# An antibody Fv against a DUF2949 domain-containing protein

A helical tryptophan, with its broad ring and hydrogen-bonding NH, marks this site on a DUF2949 domain-containing protein from unclassified Synechococcaceae. All complexes here are computer models, and all outcomes are predicted from them rather than measured.

Target sequence: MYSSGSPHLSHSDEQLYQFVEQRGLLQPQQLALALKLQRQLYGPLEMILWQLGFINSFDLAQFWDFKAGLSLSQN

Starting Fv, numbered sequentially along each chain: VH: QVQLQQSGAELARPGASVKLSCKASGYTFTRHAMQWLKQRPGQGLEWIGAILPRYNVSKFTQKFKDKATLTADKSSTTAYMQLSSLASEDSAVYYCAREDLYTVTMDYWGQGTTLTVSS VL: QAVVTQESALTTSPGETVTLTCRSSTGAVTEDNYANWVQEKPDHLFTGLIGGTSNRVPGVPARFSGSLIGDKAALIITGAQTEDEAIYFCALRYGPDTVFGGGTKLTVL

That tryptophan is target W50, initially touched by heavy-chain A50, L52, V57 and K59. A second, target W64, meets CDR-H2 and CDR-H3.

## 1. Light-chain Y34H

Light-chain Y34H, in CDR-L1, is predicted to be very helpful. Tyrosine packs against target N56 and hydrogen-bonds to it, while histidine keeps only the bond. A smaller polar group may suit this loop asparagine, though the contacts do not explain so large a gain. This becomes the working design.

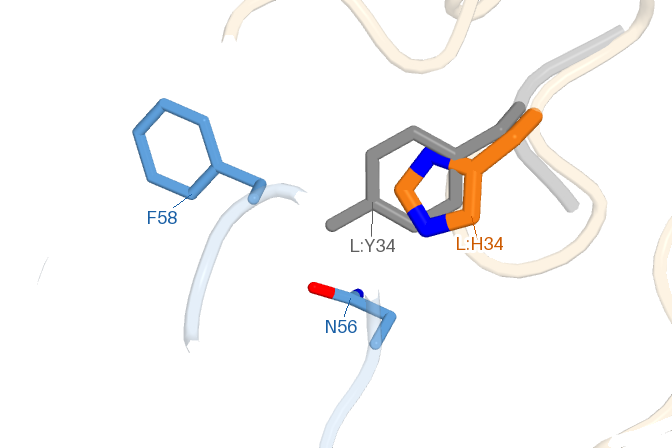
Light-chain Y34H beside target N56 and F58, with the old side chain gray, the new one orange and target residues blue. Here and below, any dashes link polar atoms that lie close in one sampled model; the description keeps to bonds found in a majority of the models.

## 2. Heavy-chain A50T

Heavy-chain A50T, in CDR-H2, is predicted to be harmless, with no clear gain. Both side chains rest against target W50, and heavy-chain K59 adds a hydrogen bond to that residue's backbone. There seems to be room for threonine, but alanine stays.

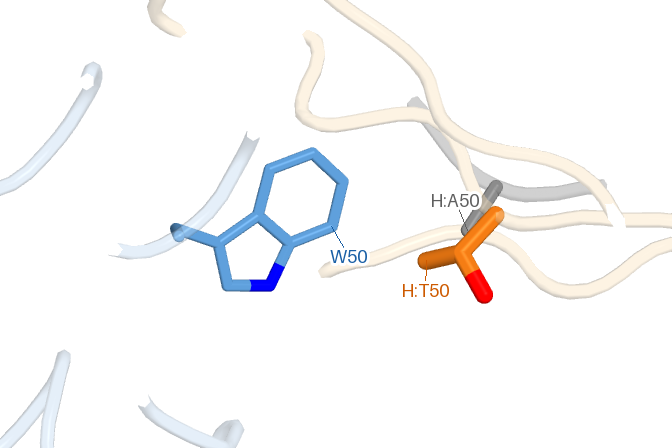
Heavy-chain A50T with target W50.

## 3. Heavy-chain Y55L and V104T

Together, heavy-chain Y55L and V104T are predicted to be very harmful. In CDR-H2, leucine keeps tyrosine's packing against target P44, M47 and W64 but cannot form its hydrogen bonds to E46 and W64. In CDR-H3, threonine touches target S57 where valine touched F58. The missing bonds are a plausible cause, though neither change is isolated. Both are dropped.

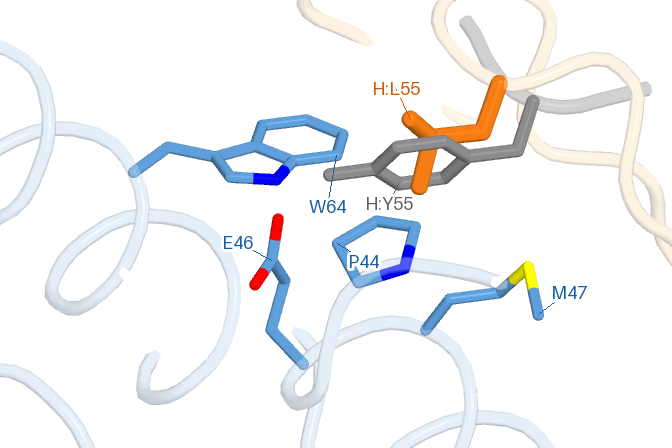
Heavy-chain Y55L among target P44, E46, M47 and W64.

## 4. Heavy-chain L52W

The prediction for heavy-chain L52W, in CDR-H2, is very harmful. Leucine sits against target W50 and L60, and tryptophan also reaches M47, S57 and W64. However, heavy-chain Y55 loses its hydrogen bonds, suggesting that the bulky ring disturbs its neighbors. Leucine stays.

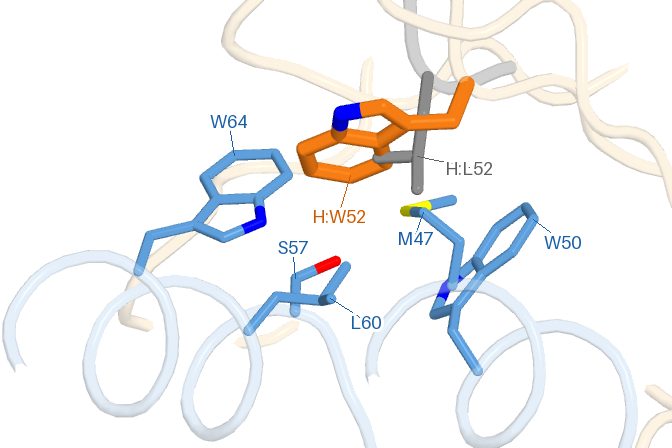
Heavy-chain L52W with target M47, W50, S57, L60 and W64.

## 5. Heavy-chain L101H and light-chain P96Q

Pairing heavy-chain L101H with light-chain P96Q is predicted to make little difference. In CDR-H3, histidine trades packing on target L60 for A61 and hydrogen-bonds to the S57 backbone. In CDR-L3, glutamine leaves target G53 and bonds to the backbone of Q51 and L52. Heavy-chain Y102 loses its bond to target D65, so gains and losses may cancel. Neither change is kept.

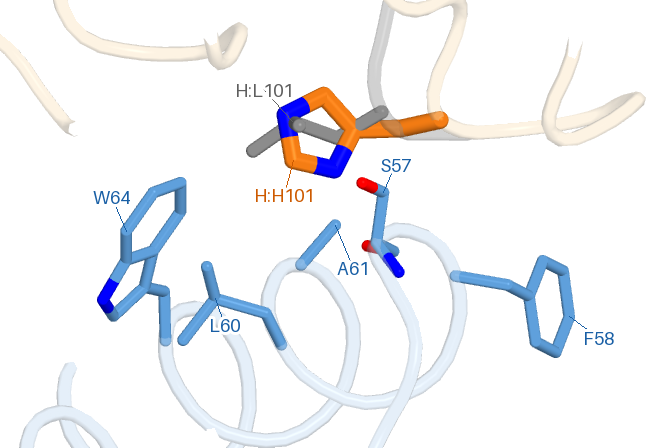
Heavy-chain L101H with target S57, F58, L60, A61 and W64.

## 6. Heavy-chain T30S and R54S

Heavy-chain T30S with R54S is predicted to be very harmful. Position 30, in CDR-H1, only grazes target W64 either way, while position 54, in CDR-H2, contacts it before and after. Arginine may cover the ring better than serine, but the contacts leave this loss unexplained. The pair is discarded.

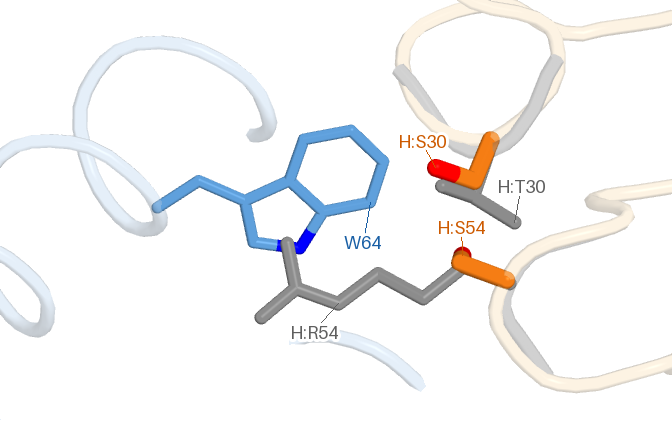
Heavy-chain R54S and T30S beside target W64.

## 7. Heavy-chain Y55H

On its own, heavy-chain Y55H is predicted to be harmful. Histidine still meets target P44 and M47 but loses W64 and the hydrogen bond to E46. Its shorter ring probably cannot reach the partners of tyrosine's hydroxyl. Tyrosine remains.

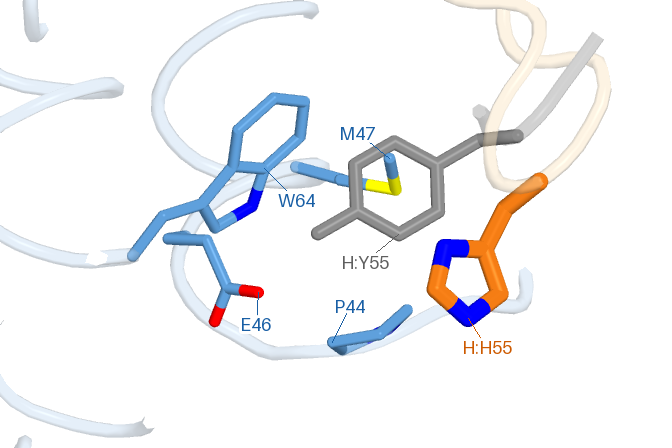
Heavy-chain Y55H with target P44, E46, M47 and W64.

## 8. Heavy-chain A33E and L101P

Combining heavy-chain A33E and L101P is predicted to be helpful. In CDR-H1, alanine has no steady contact, whereas glutamate packs against target W50 and S57 and hydrogen-bonds to W50, plausibly through the ring NH. Proline retains target S57 but gives up L60, W64 and the backbone bond to F58. Heavy-chain Y102 also loses target A61 and its bond to D65. Glutamate may outweigh these losses, or proline may steady its loop. Both enter the working design.

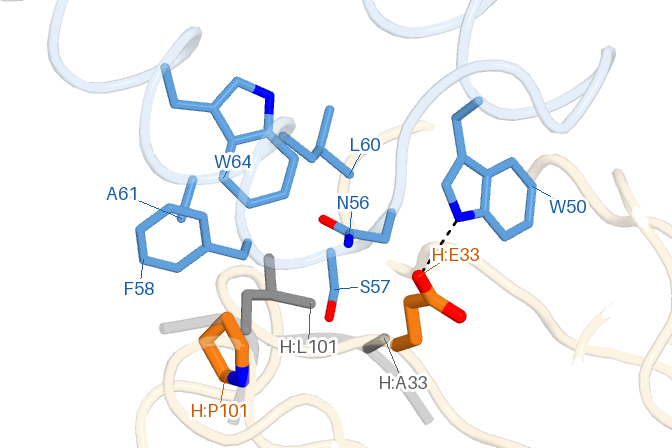
Heavy-chain L101P and A33E with target W50, N56, S57, F58, L60, A61 and W64.

## 9. Heavy-chain A50T

In this new background, heavy-chain A50T is again predicted to be harmless. Packing against target W50 persists and heavy-chain K59 regains the backbone bond, while light-chain P96 leaves target G53. With no net benefit, alanine stays.

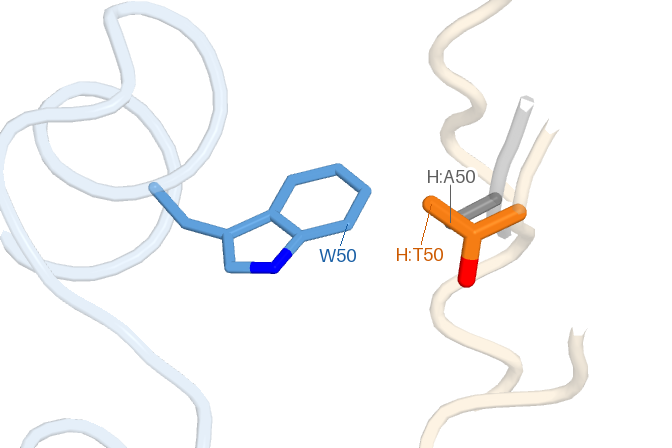
Heavy-chain A50T next to target W50.

## 10. Heavy-chain T30A and R31Y

The CDR-H1 pair heavy-chain T30A and R31Y is predicted to be harmful. Position 30 remains marginal. In the working design, R31 lies against target W64 and forms a salt bridge with D65, and tyrosine keeps only the packing. Losing the charge pair is the likelier cause. Neither change is adopted.

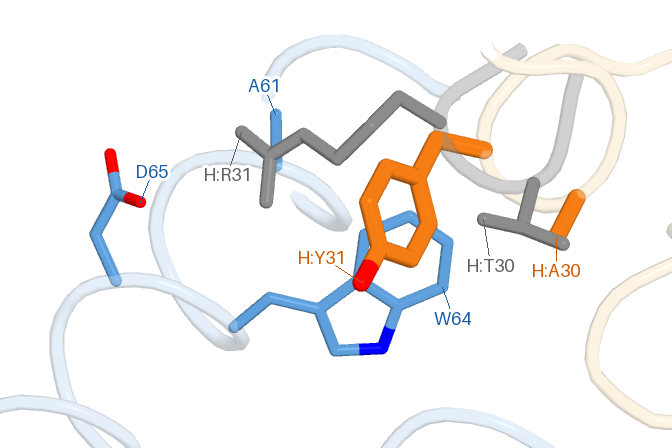
Heavy-chain R31Y and T30A near target A61, W64 and D65.

## 11. Heavy-chain Y55R

Heavy-chain Y55R is predicted to be very harmful. No reliable pose emerges, so its contacts are unknown. Arginine could in principle pair with target E46, but a flexible, charged chain may be a poor substitute for a ring among P44, M47 and W64. Tyrosine is retained.

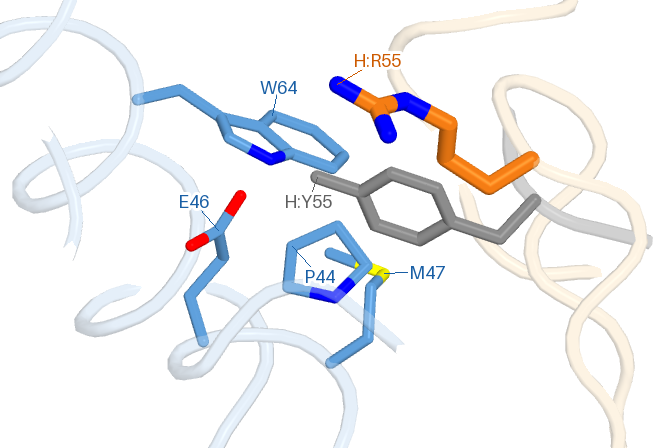
Heavy-chain Y55R with target P44, E46, M47 and W64.

## 12. Heavy-chain K59W

For heavy-chain K59W, in CDR-H2, the predicted effect is very harmful. Lysine lies against target W50, whereas the variant cannot be placed with confidence. Crowding is possible, but there are no contacts to confirm it. Lysine stays.

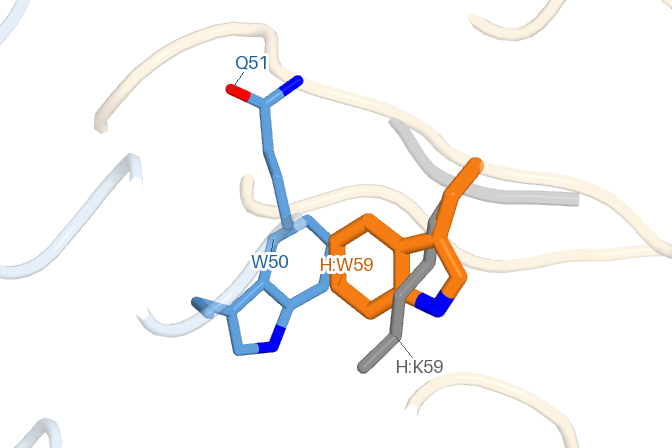
Heavy-chain K59W, laid onto the earlier design's pose, beside target W50 and Q51.

## 13. Heavy-chain K59A and light-chain R93Y

Heavy-chain K59A plus light-chain R93Y is predicted to be very harmful. Alanine still touches target W50. In CDR-L3, arginine only brushes target N56, while tyrosine packs against it and bonds to the G53 backbone. These contacts do not explain the decline. Lysine's slender reach or charge may matter, which would also fit K59W, but R93Y could contribute. Both are dropped.

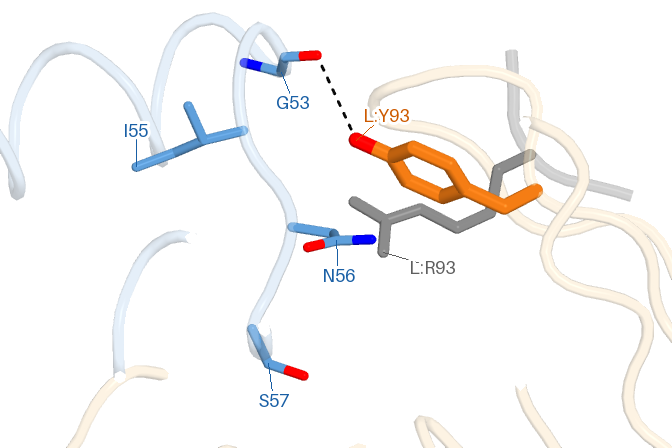
Light-chain R93Y with target G53, I55, N56 and S57.

## 14. Light-chain H34Q and G95L

Light-chain H34Q together with G95L is predicted to be helpful. Glutamine keeps the hydrogen bond to target N56 and adds packing. In CDR-L3, glycine scarcely meets target G53, while leucine covers G53 and N56. Heavy-chain P101 also reaches target A61. A closer fit around the target loop may explain the shared gain, and both changes are carried forward.

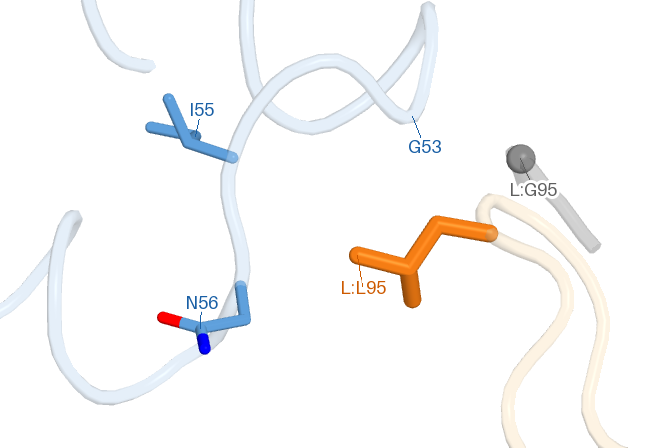
Light-chain G95L with target G53, I55 and N56.

## 15. Heavy-chain P101V and Y102F

The CDR-H3 changes heavy-chain P101V and Y102F are predicted to be harmful together. Valine touches target S57 and A61 just as proline does. Phenylalanine still skims target F58 but loses tyrosine's faint contact with D65. Lost rigidity or the missing hydroxyl could matter, though the contacts say little. The working design stands.

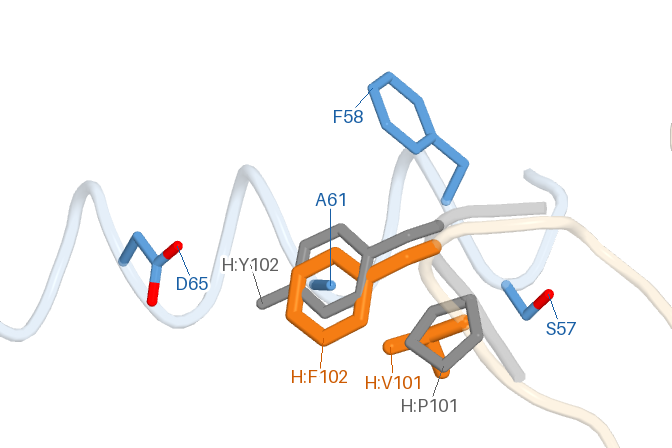
Heavy-chain P101V and Y102F with target S57, F58, A61 and D65.

## The final design

Variant 14 is best overall, carrying heavy-chain A33E and L101P and light-chain Y34Q and G95L. Its interface is confidently modeled, and it is predicted to bind far better than the start.

Final sequence: VH: QVQLQQSGAELARPGASVKLSCKASGYTFTRHEMQWLKQRPGQGLEWIGAILPRYNVSKFTQKFKDKATLTADKSSTTAYMQLSSLASEDSAVYYCAREDPYTVTMDYWGQGTTLTVSS VL: QAVVTQESALTTSPGETVTLTCRSSTGAVTEDNQANWVQEKPDHLFTGLIGGTSNRVPGVPARFSGSLIGDKAALIITGAQTEDEAIYFCALRYLPDTVFGGGTKLTVL

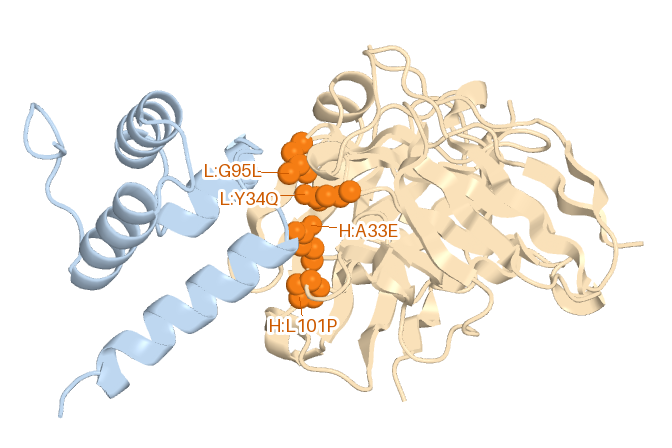
The final complex, with the target pale blue, the binder pale orange and side chains that differ from the start as orange spheres.

## What this target wants

Around target W50, the predictions favor a small heavy-chain residue at 50, leucine at 52 and lysine at 59. Beside target W64, they favor heavy-chain Y55, which combines ring packing with hydrogen bonds to E46 and W64. At target N56, they favor a hydrogen-bonding side chain smaller than tyrosine at light-chain 34.

Evidence from paired changes is less certain. It supports heavy-chain E33 with P101 along target W50 and S57, heavy-chain R31 and R54 against W64 with R31 pairing with D65, and light-chain Q34 with L95 over N56 and G53.

The predictions argue against replacing heavy-chain Y55, putting tryptophan at heavy-chain 52 or 59, and adding contacts at the expense of Y55's hydrogen bonds.